Biochemist: The target is a JAB domain-containing protein from Nitrososphaeria: MDFGFLGGKKNKDPDQNRRKKKTIAITQNVINGLISYAKMHHPFEGILILGGERKKTEIFINNLVIPPFSVHGPFYSGFPINELPFDLNYLGTAHSHPSGSSQPSLEDLNHFYGIISIIICHPYEEEDIHAYDSQGREVLFERRN

The starting design is a 71-residue minibinder: MTVKEILNTDDDDPVTILLEILNGFFKRDGLEGRKQVLSTVEELMNYYKPGSEDYEKAKKVFDYIRDEINQ

In silico complex, binder last:
Amino acid sequence: MDFGFLGGKKNKDPDQNRRKKKTIAITQNVINGLISYAKMHHPFEGILILGGERKKTEIFINNLVIPPFSVHGPFYSGFPINELPFDLNYLGTAHSHPSGSSQPSLEDLNHFYGIISIIICHPYEEEDIHAYDSQGREVLFERRN
Amino acid sequence: MTVKEILNTDDDDPVTILLEILNGFFKRDGLEGRKQVLSTVEELMNYYKPGSEDYEKAKKVFDYIRDEINQ
């Protein structure tokens, strides 16, 4: 029996993990929404929910949903509980870093929400948007119209 | 506790992902936010046909969150 071939840790090899990575694509409307929402919430952290499609070679982020519950400071209150579309394919979350750091915090890593995470850091421009996989590793994305 | 632990699954289906997102908000919130998350999970549960796989997933997470609030 070949135990080495079944050894379970091959997915952690950097070369094999790179072979399985999907392209991340984000629509301009989502990018604009991230920027606007982060600026509106500054200096507080804003959190948004990401929706889209998981394709064989690509994760396509084309929806941005404001969380319907009032929980993250004075600005989140007031959303009705029925405004979360339940038939949308959710992918993860995005949140802002008023500090300007692009790096996930330990809290971010402990509360990963889905298969992709986006951080937009102050001053909240397109170049301040960073995407991360489920292991907290930064991944590149491309803008899609 | 994560939703994958609650459901004893490694699946990344859309309902499991949405439940993970809602559970994440639950973990970060105070009591009023937690009640809103519970209400949202209940609405999600009732969106599905009773007895369906997605209904049962949402129900398990609903029960977990309700029990956490009542501790």

How does it sit?

Structural biologist: Every structure and binding effect here is computed, not measured. The binder's second helix lays Ile17, Leu18, Ile21 and Phe25 against a largely hydrophobic target surface including Ile47, Ile49 and Tyr90. Its third helix covers two target loop residues, Phe69 and Phe86.

Biochemist: Take binder isoleucine 17 to glutamate, with glutamate 20 to aspartate. Ile17 rests on target Tyr90, Leu91 and Gly114, while Glu20 grazes Tyr113.

Structural biologist: Computed binding drops sharply, and no reliable pose emerges. Burying a charge in a hydrophobic patch may be responsible.

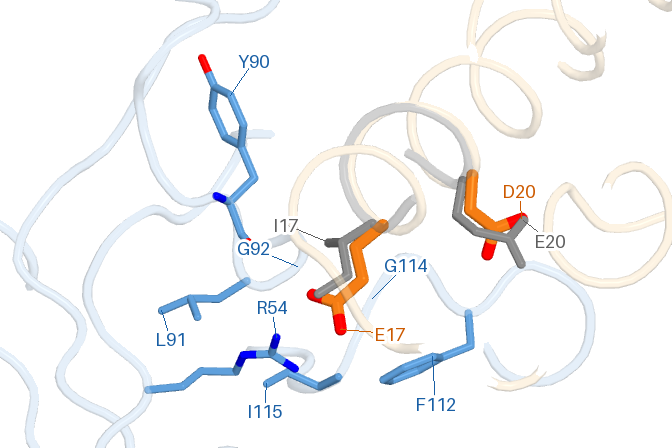
Isoleucine 17 to glutamate and glutamate 20 to aspartate, overlaid on the parent's pose, with old side chains gray, new ones orange and target residues, including Tyr90 and Leu91, blue. Each close-up shows one of several predicted models, with close polar atoms joined by dashes; the description keeps to bonds found in a majority of the models.

Biochemist: What about leucine 22 to phenylalanine and phenylalanine 25 to methionine? Leu22 brushes target Leu84; Phe25 contacts Ile47, Ile49, Pro67 and Phe69.

Structural biologist: This candidate is predicted to diminish binding greatly, and its placement is uncertain. Methionine may replace the well-packed ring poorly.

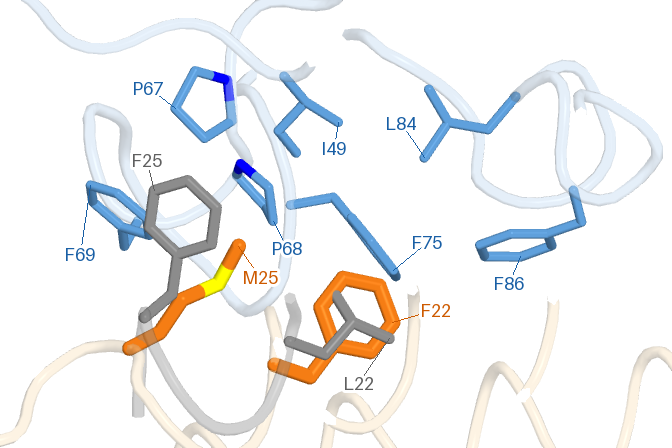
Leucine 22 to phenylalanine and phenylalanine 25 to methionine, near target Ile49 and Phe69.

Biochemist: And glutamate 20 to glutamine, with glutamate 43 to arginine, a third-helix position against target Phe86?

Structural biologist: These are predicted to boost binding, making this the parent. The pose shifts, Gln20 touches only lightly, and Arg43 keeps Phe86 while hydrogen-bonding to the target's Asn82 backbone. Shedding negative charge may suit that acidic loop.

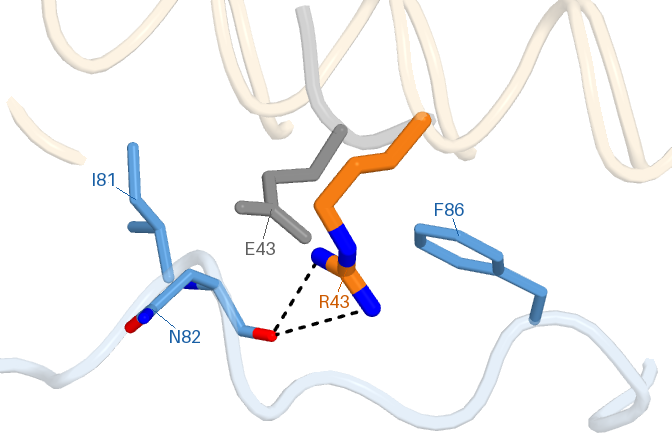
Glutamate 43 to arginine, with target Asn82 and Phe86.

Biochemist: Consider glutamine 20 to leucine and phenylalanine 25 to leucine. Gln20 skims target residues 112 to 114; Phe25 now meets Ile47, Tyr76, Thr93 and Tyr113.

Structural biologist: Expected affinity falls. The binder moves, and Leu25 reaches only target Phe69, suggesting it fills less space than the ring.

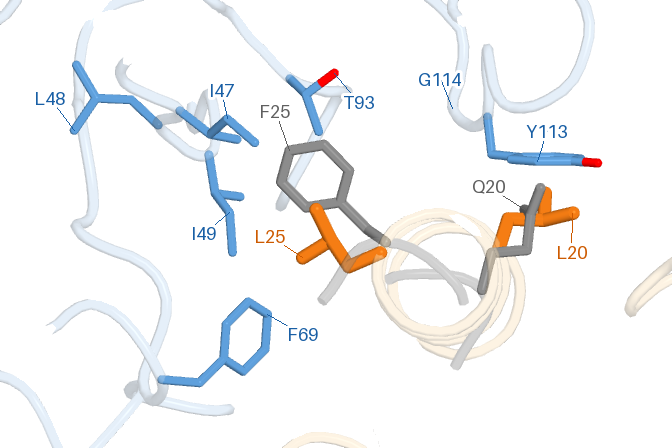
Phenylalanine 25 to leucine and glutamine 20 to leucine, near target Phe69 and Tyr113.

Biochemist: Arg28 hydrogen-bonds to the target backbone at Tyr76, Ser77 and Phe79, and Tyr48 grazes Phe86. What of arginine 28 to asparagine and tyrosine 48 to phenylalanine?

Structural biologist: Computed binding goes far down. Asn28 just brushes target Glu107, and Phe48 has no lasting contact. Asparagine probably lacks the reach for those bonds.

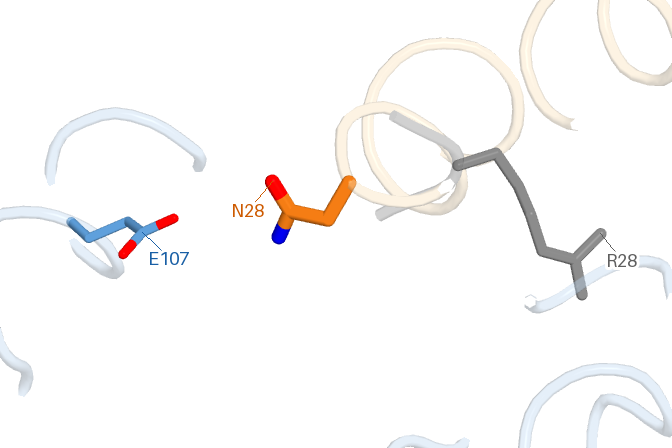
Arginine 28 to asparagine beside target Glu107, with the old binder overlaid on the new pose.

Biochemist: How about methionine 1 to proline and aspartate 29 to glutamate? Neither loop residue holds the target steadily.

Structural biologist: The pair is expected to enhance affinity and becomes the parent. The pose shifts, Pro1 stays clear, and Glu29 meets target Phe69, perhaps thanks to its extra methylene.

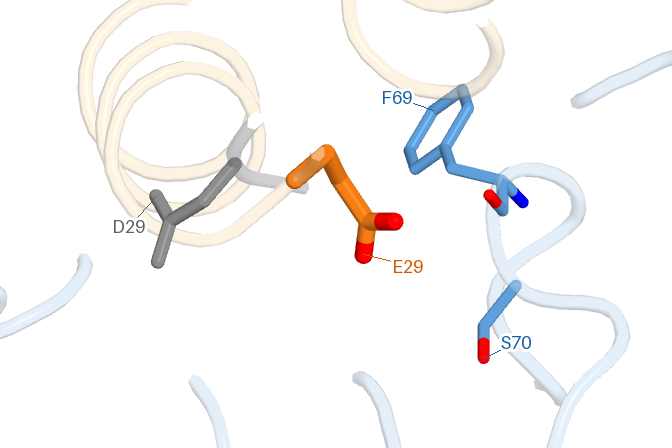
Aspartate 29 to glutamate near target Phe69, with the old binder overlaid on the new pose.

Biochemist: Now glycine 24 to glutamine and arginine 28 to lysine. Gly24's backbone hydrogen-bonds to target Tyr113; Arg28 leans on that ring and forms a salt bridge with Glu45.

Structural biologist: Predicted binding falls steeply. Gln24 touches Tyr113 without the hydrogen bond, and Lys28 loses both contacts, so positive charge alone may not suffice.

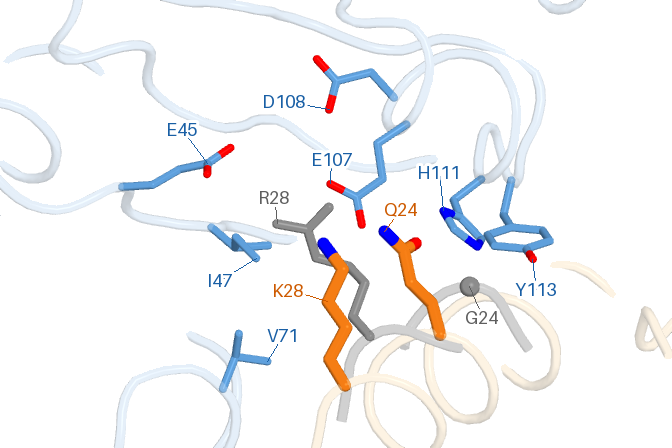
Arginine 28 to lysine and glycine 24 to glutamine, near target Glu45 and Tyr113.

Biochemist: Leu18 sits on target Tyr90, and Glu29 on Phe69. Suppose we change leucine 18 to valine and glutamate 29 to phenylalanine?

Structural biologist: That is expected to reduce affinity greatly. Both keep their partners, and although binder Ile21 leaves Tyr90, the contacts hardly explain the loss.

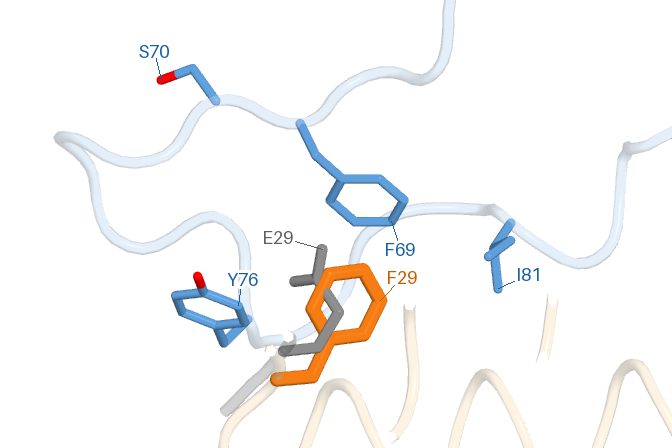
Glutamate 29 to phenylalanine, with target Phe69 and Ser70.

Biochemist: And threonine 9 to aspartate, with threonine 40 to phenylalanine? Thr9 has no steady partner; Thr40 touches target Phe69 and Phe86.

Structural biologist: Computed binding is much weaker. Phe40 adds target Leu84, but binder Gly24 loses its hydrogen bond. Extra bulk may disturb the neighboring helix's fit.

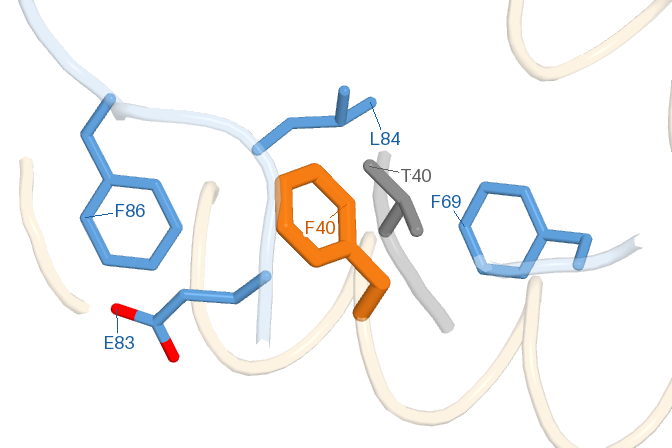
Threonine 40 to phenylalanine, among target Phe69, Leu84 and Phe86.

Biochemist: Ile21 nestles against target Ile49, Tyr90, Gly92 and Tyr113. What happens with isoleucine 21 to phenylalanine, plus arginine 28 to threonine at the Glu45 salt bridge?

Structural biologist: Expected affinity plunges, with no dependable pose. The ring may crowd its pocket, and threonine cannot form a salt bridge.

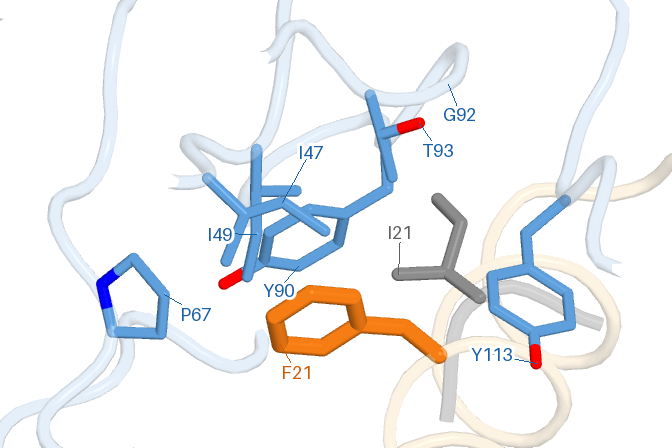
Isoleucine 21 to phenylalanine, near target Ile49, Tyr90 and Gly92.

Biochemist: Take isoleucine 17 to phenylalanine and glutamine 36 to arginine. Ile17 now contacts target Leu91 and Ile115, and Gln36 lies on Phe69.

Structural biologist: They are predicted to diminish binding severely, leaving the pose unresolved. Either bulk at 17 or charge at 36 could be responsible.

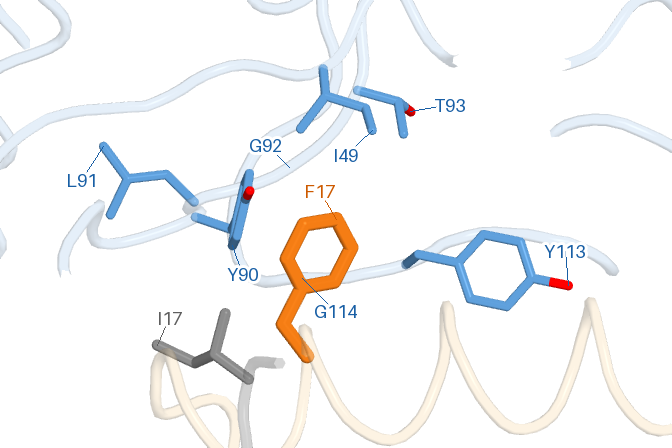
Isoleucine 17 to phenylalanine, near target Tyr90 and Leu91.

Biochemist: What about isoleucine 21 to threonine in that Ile49 pocket, with tyrosine 47 to phenylalanine, against target Phe86?

Structural biologist: Computed binding goes down heavily, without a trustworthy pose. Smaller, polar threonine probably suits the hydrophobic pocket poorly.

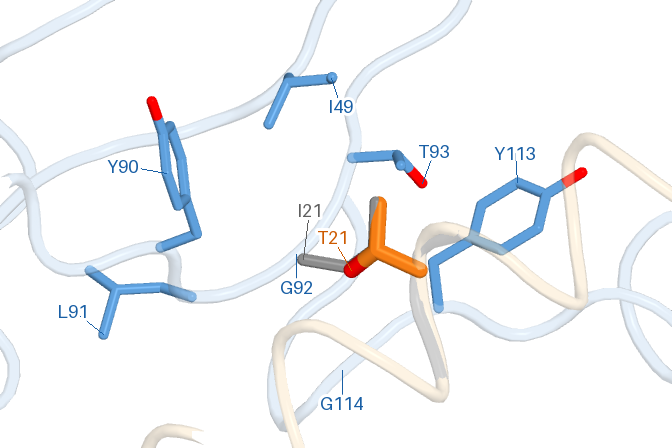
Isoleucine 21 to threonine, overlaid on the parent's pose near target Ile49 and Tyr90.

Biochemist: And isoleucine 21 to tyrosine with arginine 28 to lysine, at the same pocket and salt bridge?

Structural biologist: Predicted affinity is far lower, and placement is again uncertain. Position 21 seems to want a medium aliphatic side chain, though it never changes alone.

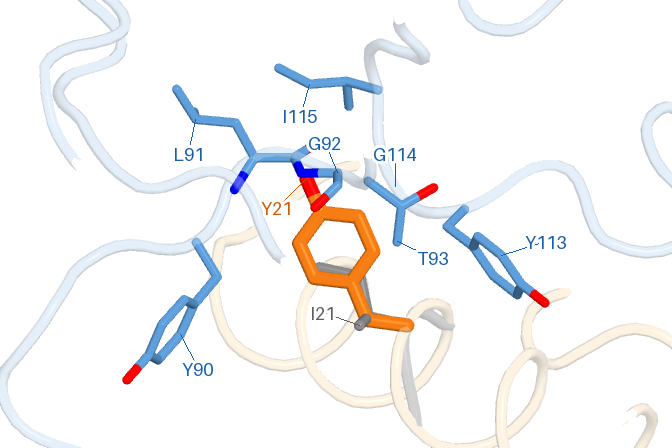
Isoleucine 21 to tyrosine, overlaid on the parent's pose near target Tyr90 and Gly92.

Biochemist: Consider glutamate 29 to asparagine and tyrosine 47 to leucine, which touch target Phe69 and Phe86 respectively.

Structural biologist: The candidate is expected to reduce affinity substantially. Leu47 retains Phe86, but Asn29, perhaps too short, lets go of Phe69, as do binder Leu22 and Thr40.

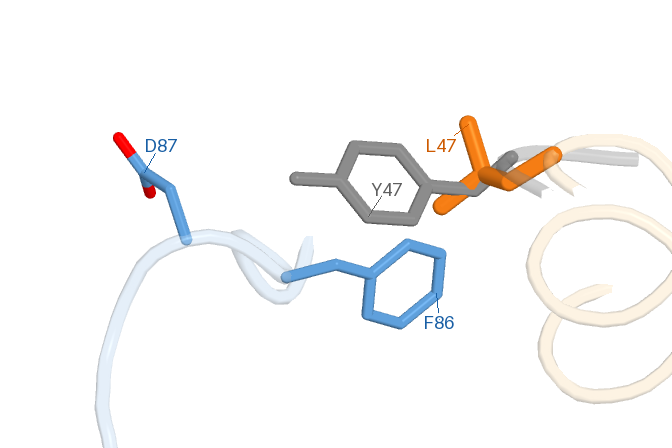
Tyrosine 47 to leucine, beside target Phe86.

Biochemist: Gly33 barely reaches target Phe69, while Thr40 contacts both it and Phe86. How do glycine 33 to phenylalanine and threonine 40 to leucine fare?

Structural biologist: Computed binding goes down. Phe33 covers target Phe69, Ser70 and Val71, and Leu40 adds Leu84, but binder Leu22 loses Phe69. More contact need not mean better fit.

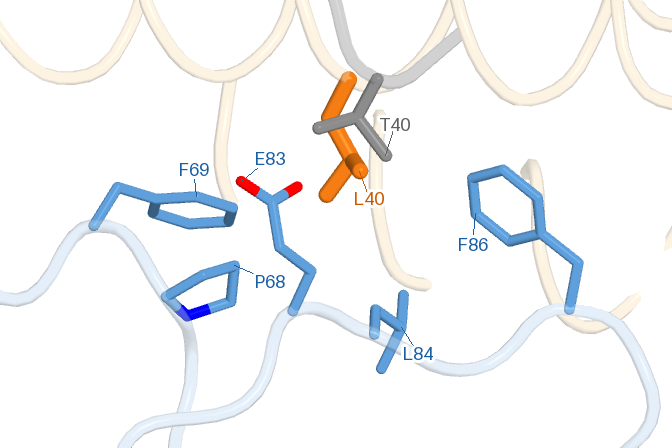
Threonine 40 to leucine, among target Phe69, Leu84 and Phe86.

Biochemist: What of lysine 27 to isoleucine, against target His111, and glutamine 36 to alanine, against Phe69?

Structural biologist: Predicted binding is essentially unchanged, and the parent stays. Both contacts persist, suggesting neither needs a polar tip.

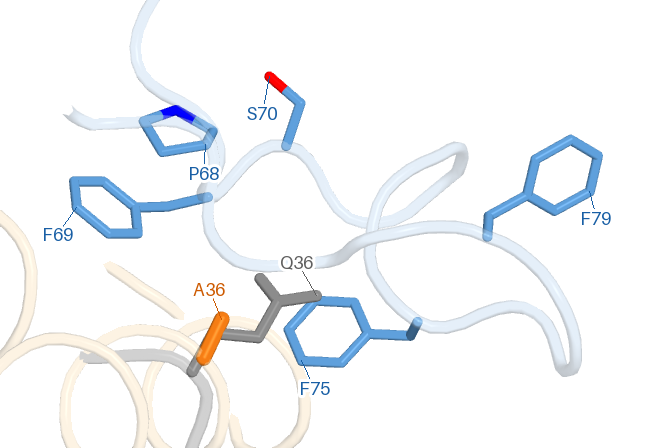
Glutamine 36 to alanine, beside target Phe69.

Biochemist: Asp12 makes a backbone hydrogen bond with target Arg54 and touches Ile115. What about aspartate 12 to glutamine, with lysine 27 to glutamine at the His111 contact?

Structural biologist: These are predicted to diminish binding. Gln27 keeps His111 and Gln12 keeps the bond, but the Ile115 contact and binder Gly24's hydrogen bond disappear. Losing negative charge near Arg54 may also matter.

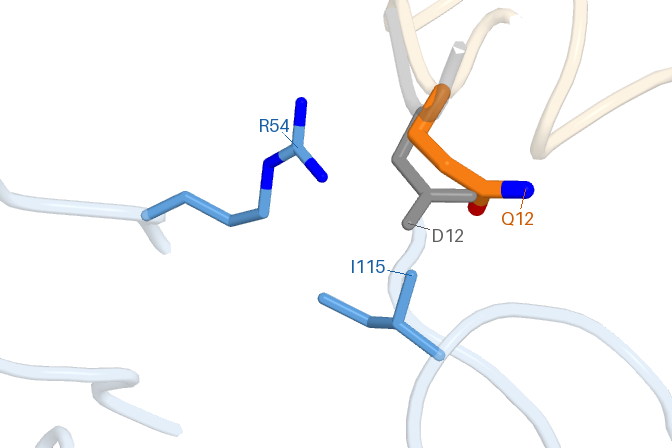
Aspartate 12 to glutamine, with target Arg54 and Ile115.

Biochemist: And leucine 18 to histidine, on target Tyr90, with glutamate 29 to aspartate, on Phe69?

Structural biologist: Expected affinity drops a long way. His18 adds target Phe86, but Asp29 loses Phe69 and binder Arg28 loses its salt bridge. Length at 29 again seems relevant.

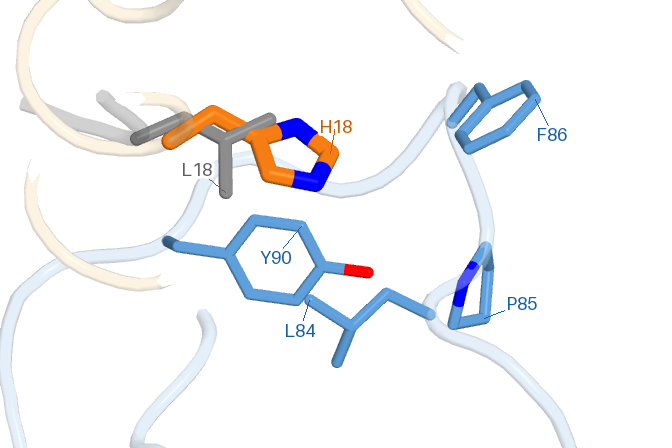
Leucine 18 to histidine, near target Phe86 and Tyr90.

Biochemist: Take glycine 30 to aspartate and glutamine 36 to leucine. Gly30, in a loop, has no steady partner; Gln36 rests on target Phe69.

Structural biologist: Computed binding goes up, and both edits are kept. Asp30 grazes target His72, and Leu36 stays on Phe69. Leucine plausibly complements the ring better, though neither edit is isolated.

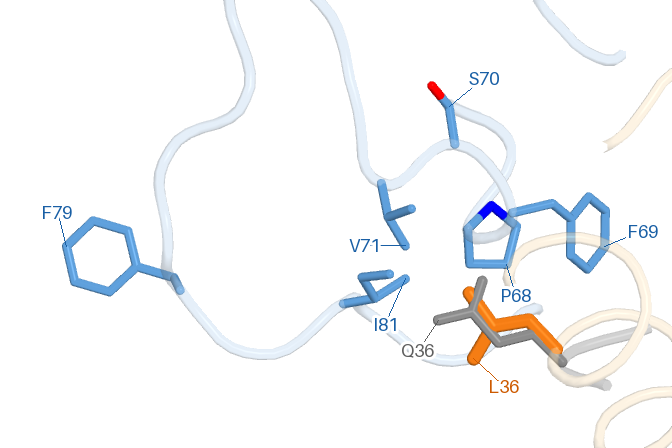
Glutamine 36 to leucine, near target Pro68, Phe69 and Val71.

Biochemist: Which design is best overall?

Structural biologist: That one, carrying Pro1, Gln20, Glu29, Asp30, Leu36 and Arg43. It has a confidently modelled interface and is predicted to bind far better than the start: PTVKEILNTDDDDPVTILLQILNGFFKREDLEGRKLVLSTVERLMNYYKPGSEDYEKAKKVFDYIRDEINQ

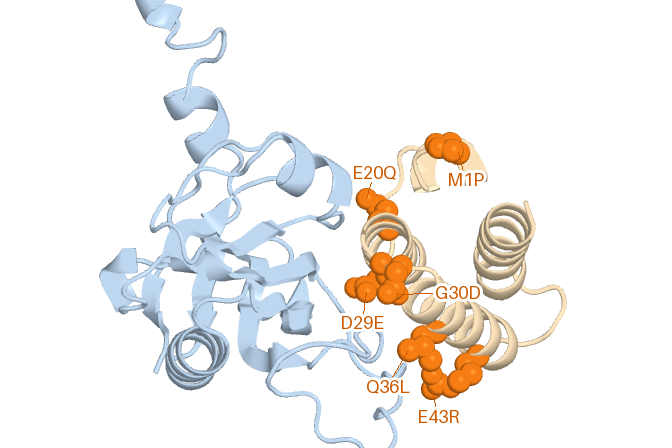
The final complex, target pale blue and binder pale orange, with side chains that differ from the start as orange spheres.

Biochemist: So what does this target want?

Structural biologist: The predictions favor medium aliphatic side chains at binder positions 17, 18 and 21, against target Leu91, Tyr90 and Ile49, and an aromatic Phe25 over Ile47 and Pro67. Around target Phe69, they favor leucine at 22 and 36 and glutamate's reach at 29. Target Phe86 takes compact Thr40, Leu44, Tyr47 and Arg43, which finally forms a salt bridge with target Glu83. They also favor keeping binder Asp12 by target Arg54, and long Arg28, which ends up against Ile47 and His111.

Since edits come in pairs, individual blame is inferred, but the predictions argue against polar or aromatic residues at 17 and 21, shorter side chains at 28 and 29, losing the ring at 25, and added bulk at 40.